# Swapping residues in a minibinder for a Spo0A homolog

The target is a bacterial stage 0 sporulation protein A homolog.

Target sequence: MAISILIVDNDEITRDILFRLVSNSLPSAILHVTARFELALYLCETFQVDILVTTTSMPPTSSNDMIEAVRGIKYNPTKIIIMTSSGDQKVLDKLSDIPNTYIIQKPINMNELIDLIKEKIAEIEIGRLGQSRSTL

Starting binder: EDFEFADKEAVENLKTFSSEELKKIFKIATGKPFPFKGKYKLKQIYEKDDTFYLKLKDEKGKEILYKAKKKQ

Co-folded model of the target and the binder:
């Protein structure tokens, strides 16, 4: 099953940069890009999004509300990569405590982002090979 | 900027969306009804400016590019 990546960011320049970066670096991945947290949440509810890439600084809606909503979806293994401009260590520590959630600080190092995505893809693919589901 | 395809094998593994699921995606993204009936594989969602891009593939393998402007 192909890896599905969803990018959510209100800033159009950032969306274009990330779209080009991920498309070029991971051409086998299914890639969706939206400015809208409501659409992103619906996509996470309706099909398996493997990796969600988002930011914590989008006005007027906090990405924390979306992250909490995705985490409330039952049996959702989505890995969340948060791009943040916060330098506050207390905020960073709190975000890092959330399961399956990973932090990259802005300004974004593009190699760091792609390497992290590739690392999480490898974990997902290994998990798929090592797990069997009972057919009932 | 135009959509880019994943490779052919990735397309074959896509989730098939029902008409009802696609209607919700369209309503959230554009406020407009989804004009197609049936089931489609969703190849890509992309938003740029006031335009929503949706690439679909039907069960016969026909590719459909849908674009809709968001009205304010």

Every structure and outcome here comes from prediction, and none has been measured.

## Step 1: Glu4Tyr and Glu21Tyr

With tyrosine in place of both Glu4 and Glu21 on the binder, the design comes out behind the start in the prediction. Glu4, in a loop, only grazes target Phe19, and Glu21, in the second helix, grazes target Tyr42 and Thr46. The variant has no reliable pose, so contacts can't explain the loss.

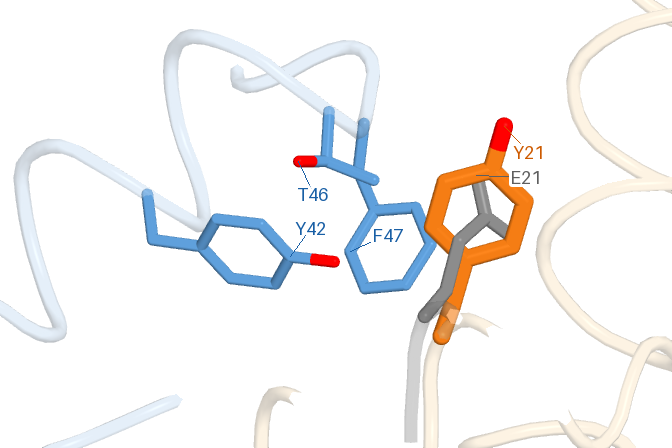
Tyrosine in place of Glu21 near target Tyr42, Thr46 and Phe47, with the old side chain gray, the new one orange and the target's residues blue. These views use one predicted model apiece and draw its polar contacts as dashes; the text follows the consensus of the predictions, so the two can differ.

## Step 2: Glu1Gln and Lys15Arg

Glutamine in place of Glu1 and arginine in place of Lys15 come out ahead in the prediction, making this the best design so far. Neither version of position 1 keeps a steady contact. In the loop, Lys15 lies against target Phe47, whereas arginine rests on target Thr46 and hydrogen-bonds to its backbone. That bond may help, though losing the charge at position 1 could matter too.

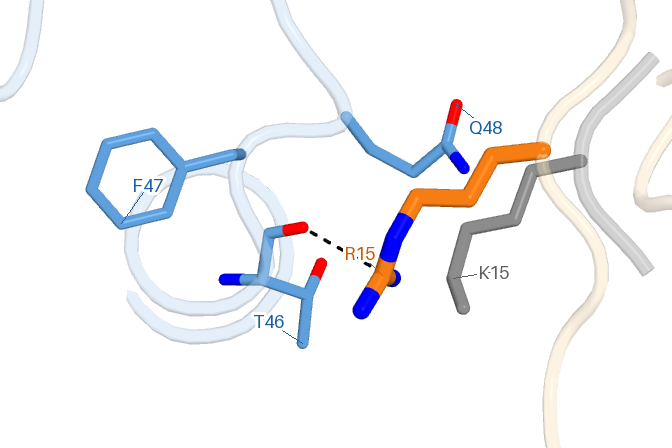
Arginine in place of Lys15, with target Thr46, Phe47 and Gln48.

## Step 3: Ala29Val and Phe52Leu

Valine in place of Ala29, with leucine in place of Phe52, comes out far behind and is dropped. Position 29, in the second helix, keeps its backbone hydrogen bond to target Arg36. On the second strand, Phe52 brushes target Leu39, while leucine meets Arg36. The contacts say little, but branched valine may suit the helix poorly, or the binder's fold may miss the aromatic ring.

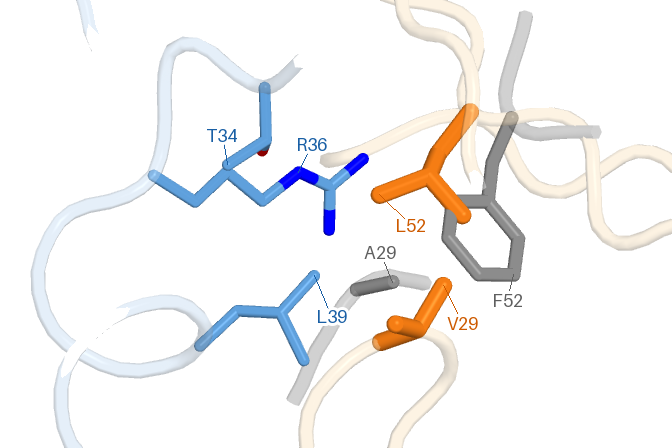
Valine at 29 and leucine at 52, with target Thr34, Arg36 and Leu39.

## Step 4: Glu47Tyr and Asp49Arg

The prediction puts tyrosine in place of Glu47, plus arginine in place of Asp49, far behind. Glu47, on the first strand, pairs backbones with target Val33 and hydrogen-bonds to target Thr34. Tyrosine still touches Thr34 but loses both bonds, the likelier problem. Arginine at loop position 49 keeps the backbone bond to target Glu12 and removes a like-charge pairing, which doesn't save the variant.

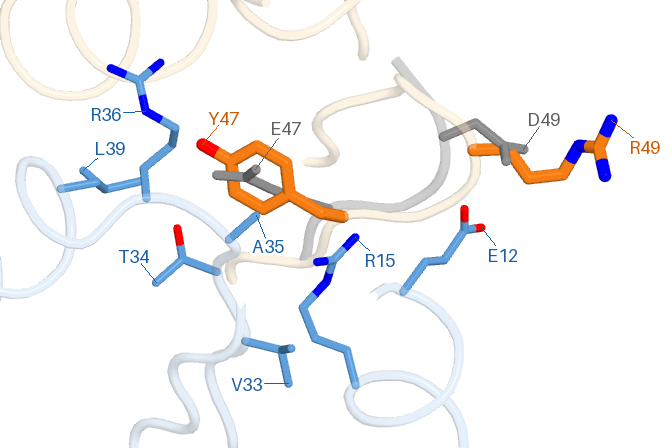
Tyrosine at 47 and arginine at 49, with target Glu12, Val33, Thr34 and Arg36.

## Step 5: Asn13Leu and Arg15Lys

Leucine in place of Asn13 and lysine in place of Arg15 come out behind, so neither stays. Loop position 13 touches target Met1 either way. Lysine returns to target Phe47, giving up the bond to target Thr46. This mirrors step 2, although leucine may share the blame.

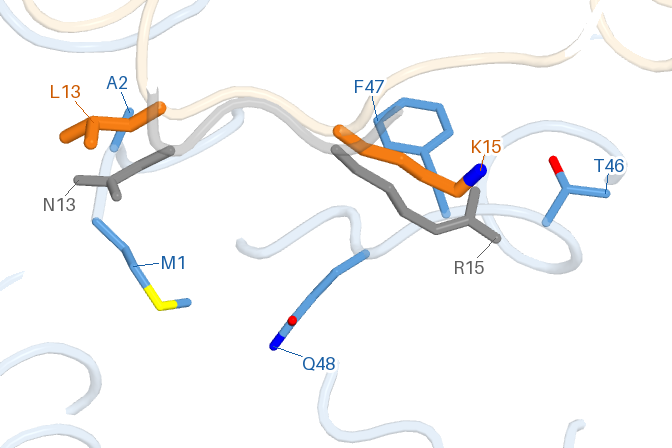
Leucine at 13 and lysine at 15, with target Met1, Thr46 and Phe47.

## Step 6: Glu21Ser and Ile28Glu

With serine in place of Glu21 and glutamate in place of Ile28, the design falls far behind. No dependable pose is found. Glu21 is marginal to the interface, but Ile28, on the same helix, nestles against target Glu38, Leu39 and Tyr42. An acid would plausibly be unwelcome on that largely greasy patch, next to another acid.

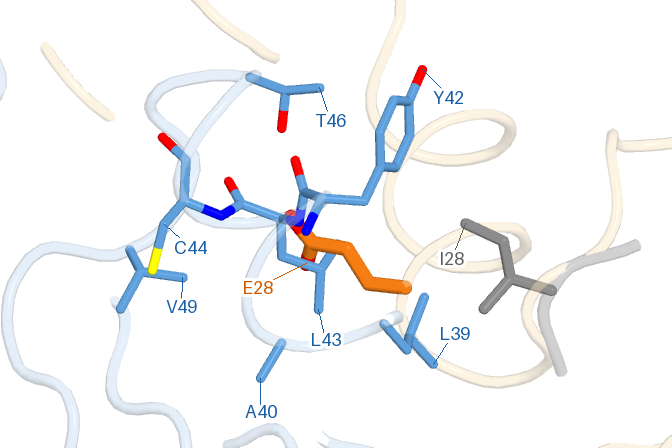
Glutamate in place of Ile28, laid onto the earlier design's pose, with target Leu39, Tyr42 and Leu43.

## Step 7: Arg15Tyr and Ile45Tyr

Tyrosine in place of both Arg15 and Ile45 comes out far behind as well, without a convincing pose. Arg15 had its bond to target Thr46. Ile45, on the first strand, makes backbone bonds to target His32 and Val33 and tucks against His32, Leu39 and Leu43. A tyrosine ring may be too bulky there, though the swaps can't be separated.

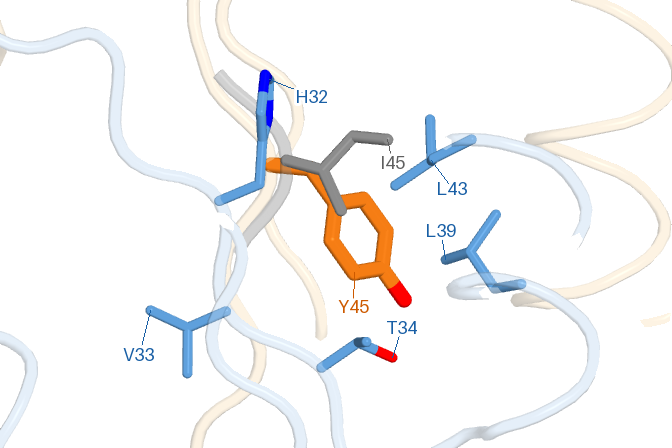
Tyrosine in place of Ile45, with target His32, Val33, Leu39 and Leu43.

## Step 8: Leu14Gly and Glu47Asp

Glycine in place of Leu14 and aspartate in place of Glu47 come out behind in the prediction. Leu14 covers target Ile30 from the loop, and glycine hardly reaches it. Aspartate keeps the bonds to target Val33 and Thr34 and adds one to the backbone of target Ala35. The pose shifts, bringing binder Val11 onto target Ser28 and binder Asp49 against target Glu12. Lost hydrophobic cover and a floppier loop may outweigh these additions.

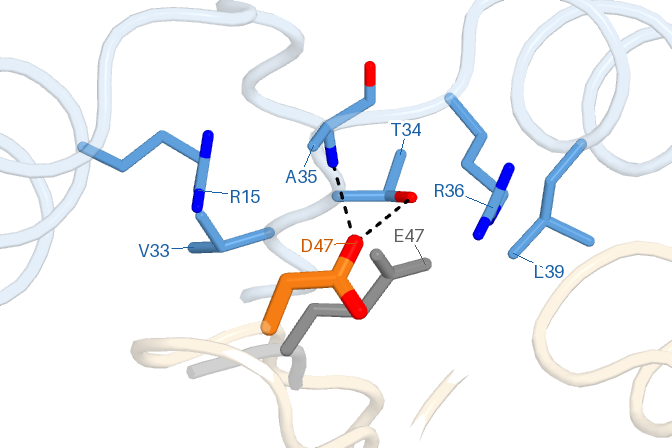
Aspartate in place of Glu47, with target Val33, Thr34, Ala35 and Arg36.

## Step 9: Phe17Leu and Glu21Gln

Leucine in place of Phe17, together with glutamine in place of Glu21, comes out ahead, and both carry forward. In the loop, Phe17 leans on target Gln48, while leucine just skims target Thr46 and Phe47. Neutral Gln21 settles onto Thr46, which glutamate only grazed. Binder Leu42 also gains target Phe47, while binder Ile45 loses target Leu39. A better fit around Thr46 and Phe47 is a reasonable guess.

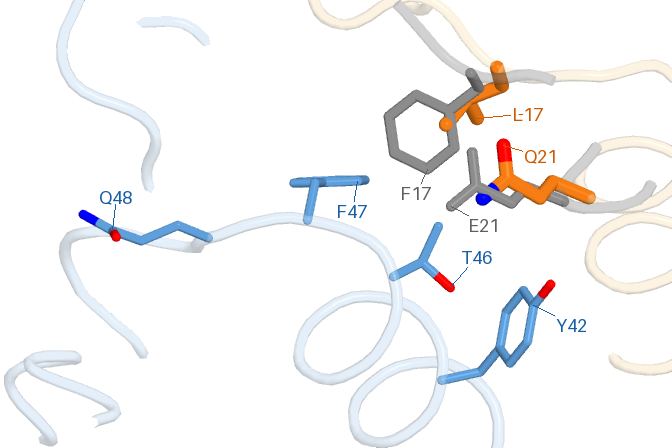
Leucine at 17 and glutamine at 21, with target Tyr42, Thr46, Phe47 and Gln48.

## Step 10: Lys8Asn and Lys43Gln

Asparagine in place of Lys8 and glutamine in place of Lys43 come out about level, and the best design so far stands. Position 8, in the first helix, has no lasting contact, and strand position 43 only brushes target Ile30 and His32 before and after. Neither charge seems important.

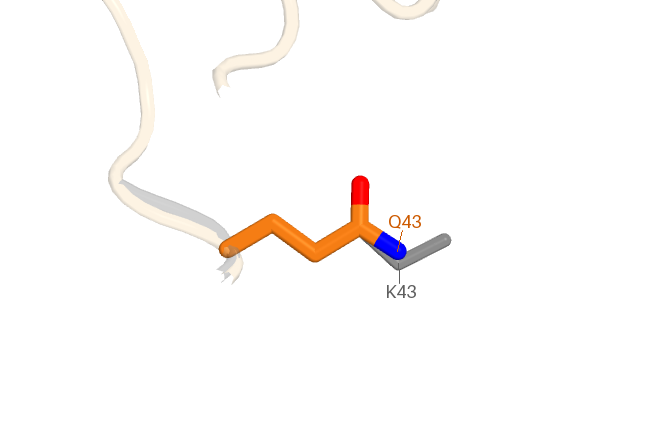
Glutamine in place of Lys43, with no target residue close enough to draw.

## Step 11: Glu12Val and Gln44Val

Valine in place of both binder Glu12 and Gln44 leaves the design far behind in the prediction. Loop position 12 gains a contact with target Ile30, binder Leu17 meets target Phe47, and binder Glu47 gains a backbone bond to target Arg15. However, Gln44 on the first strand lies on target Phe19 and hydrogen-bonds to the backbone of target Leu31. Valine's short, nonpolar side chain loses the bond and scarcely reaches Phe19, which probably costs more.

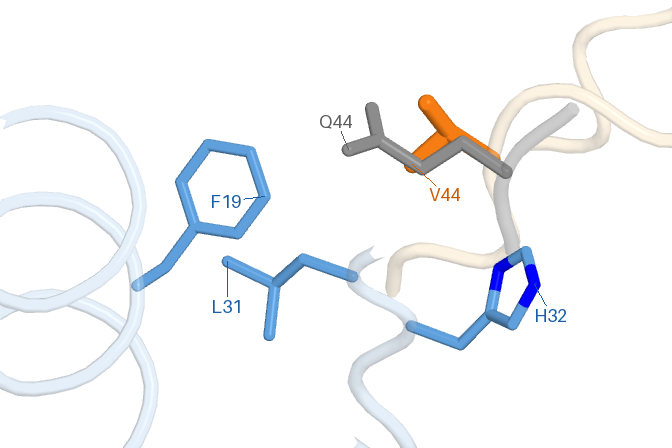
Valine in place of Gln44, with target Phe19, Leu31 and His32.

## Step 12: Arg15Glu and Ala29Lys

Glutamate in place of binder Arg15 and lysine in place of Ala29 come out far behind, with no trustworthy pose. In the best design so far, Arg15 now rests on target Phe47, and Ala29 sits just within reach of target Arg36 and Leu39. Lysine could crowd that spot and repel Arg36, while glutamate may be a poor partner for the aromatic ring.

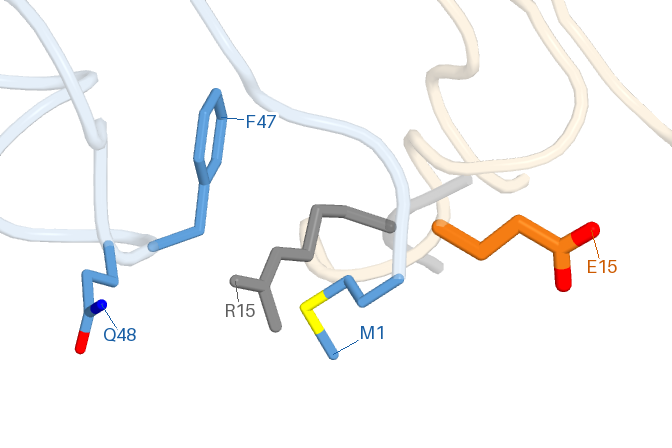
Glutamate in place of Arg15, laid onto the earlier design's pose, with target Met1, Phe47 and Gln48.

## Step 13: Ile28Ala and Asp49Tyr

Alanine in place of Ile28, with tyrosine in place of Asp49, also lands far behind. Alanine keeps a backbone bond to target Arg36 but loses isoleucine's packing on target Glu38, Leu39 and Tyr42. Tyr49 keeps its backbone bond to target Glu12 and now lies against it, and binder Lys71 gains a backbone bond to Arg36. As in step 6, losing the isoleucine looks like the main cost.

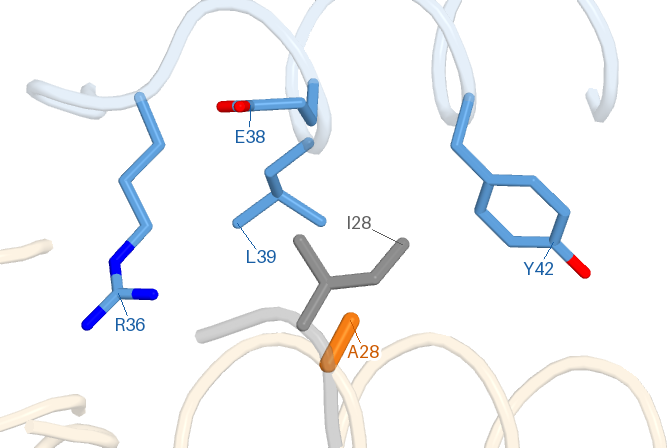
Alanine in place of Ile28, with target Arg36, Glu38, Leu39 and Tyr42.

## Step 14: Tyr46Met and Lys70Ala

Methionine in place of Tyr46 and alanine in place of Lys70 come out ahead and are kept. On the first strand, Tyr46 hydrogen-bonds to target Asp16 and touches target Phe19 and Val33, while methionine keeps only Phe19. Loop position 70 goes from grazing target Ala35 to grazing target Arg36. Binder Glu47 now touches Arg36 and gains a backbone bond to target Arg15, and binder Lys71 gains one to Arg36. Flexible methionine may let the strand settle, or removing a positive charge may ease the approach to Arg36.

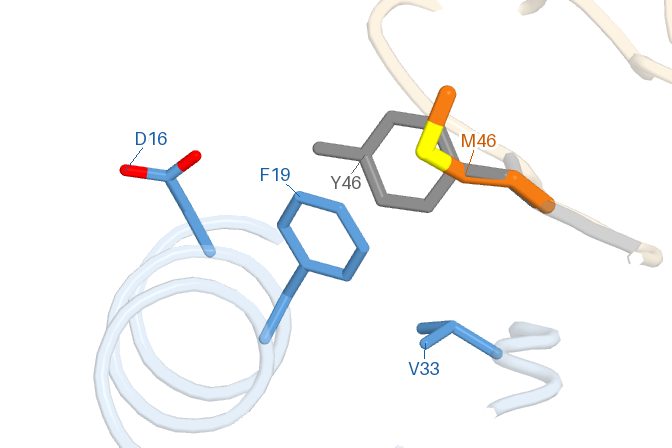
Methionine in place of Tyr46, with target Asp16, Phe19 and Val33.

## Step 15: Ala6Ser and Arg15Pro

Serine in place of Ala6, with proline in place of binder Arg15, comes out ahead in the prediction and becomes the best design so far. Position 6, in the first helix, has no steady contact either way, and proline lies on target Phe47 as arginine did. The contacts don't explain the gain, though a compact, uncharged residue may suit that ring.

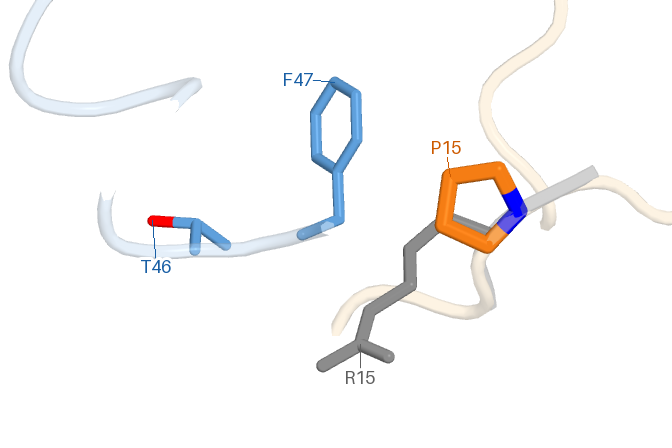
Proline in place of Arg15, with target Thr46 and Phe47.

## Step 16: Pro15Ala and Lys71Glu

The prediction has alanine in place of Pro15 and glutamate in place of Lys71 roughly even with the best design so far, so neither is adopted. Alanine still touches target Phe47, suggesting proline's rigidity isn't essential. Loop position 71 bonds to target Arg36 through its backbone, which may explain why reversing its charge is tolerated.

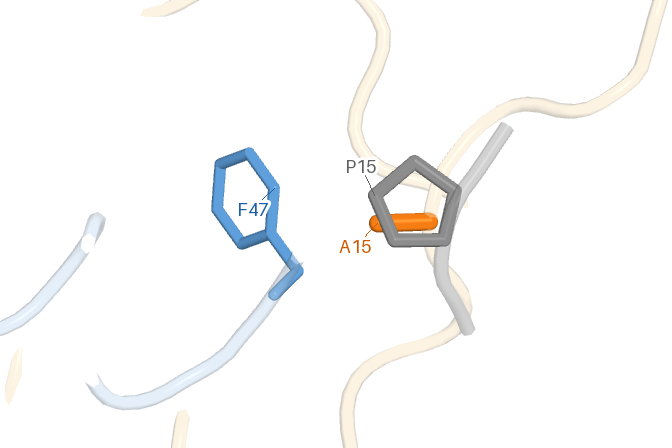
Alanine in place of Pro15, with target Phe47.

## Step 17: Lys24Arg and Glu47Arg

Arginine in place of both Lys24 and Glu47 comes out far behind, and the pose becomes uncertain. Lys24, in the second helix, lies along target Tyr42, and arginine is a mild change there. Glu47 bonds to target Val33, Thr34 and Ala35 and by now forms a salt bridge with target Arg36. Turning that attraction into repulsion is the likelier cause.

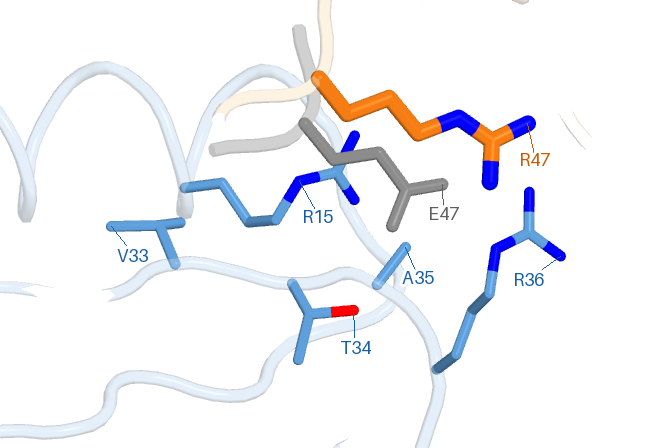
Arginine in place of Glu47, laid onto the earlier design's pose, with target Val33, Thr34, Ala35 and Arg36.

## Step 18: Leu17Gln and Ala29Val

With glutamine in place of Leu17 and valine in place of Ala29, the design ends up far behind. Gln17 and binder Ile25 move onto target Phe47 as binder Pro15 leaves it. Val29 loses alanine's backbone bond to target Arg36 and only skims Arg36 and Leu39. Alongside steps 3 and 12, this suggests that position 29 has little room.

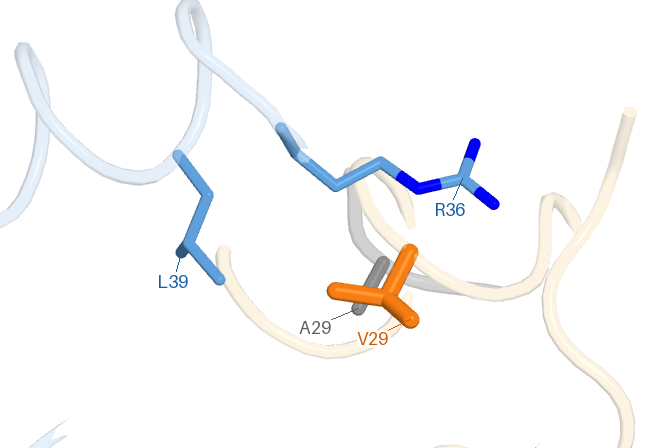
Valine in place of Ala29, with target Arg36 and Leu39.

## Step 19: Pro15Met and Ile45Met

Methionine in place of both Pro15 and Ile45 comes out behind in the prediction. Met15 still touches target Phe47. Met45 keeps the strand's backbone bonds and adds packing on target His32 and Leu39 to that on Leu43. Binder Leu17 gains target Phe47 and binder Gln44 gains target Phe19, but binder Gln21, Ile25 and Leu42 lose target Thr46, Leu43 and Phe47, respectively. The longer side chains may be displacing their neighbours.

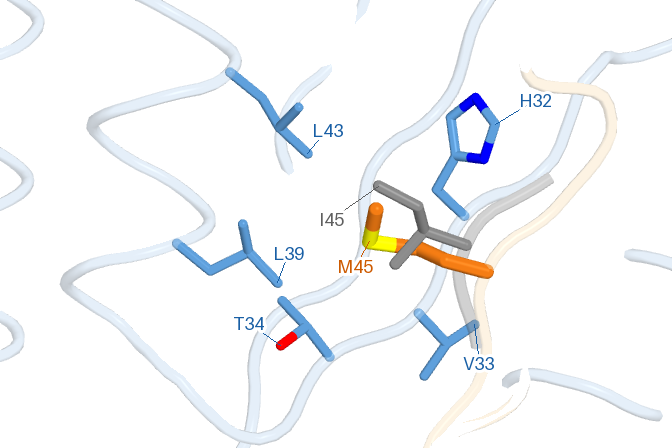
Methionine in place of Ile45, with target His32, Val33, Leu39 and Leu43.

## What this target wants from a binder

The overall best is the design from step 15, which carries Gln1, Ser6, Pro15, Leu17, Gln21, Met46 and Ala70. It comes out far ahead of the start in the prediction, with a confidently modelled interface.

Final binder: QDFEFSDKEAVENLPTLSSEQLKKIFKIATGKPFPFKGKYKLKQIMEKDDTFYLKLKDEKGKEILYKAKAKQ

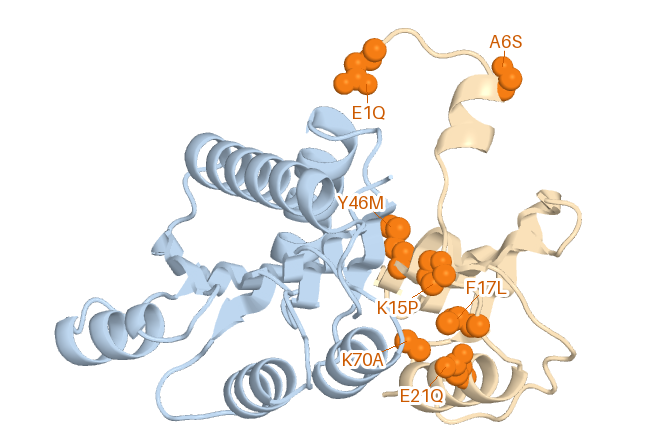
The whole final complex, with the target pale blue, the binder pale orange and the side chains that differ from the start as orange spheres.

Since the swaps came in pairs, single-position preferences are inferences. The predictions favor a binder strand paired with the target's strand, with binder Ile45 and Glu47 making backbone bonds to target Val33. Along it, they favor glutamine at 44 to bond to target Leu31, isoleucine at 45 against target Leu43, methionine at 46 on target Phe19, and an acid at 47 for target Thr34 and Arg36. Binder Lys48 adds a salt bridge to target Asp16.

On the binder's second helix, they favor hydrophobic Ile25 and Ile28 over target Leu39 and Tyr42, a small alanine at 29, and neutral glutamine at 21 against target Thr46. In the loop, they favor leucine at 14 on target Ile30 and a compact proline or alanine at 15 on target Phe47.

The predictions argue against shrinking or charging binder position 28, enlarging 29, putting valine at 44 or tyrosine at 45, and replacing the acid at 47 with tyrosine or arginine. Extra contacts elsewhere do not appear to make up for disturbing these positions.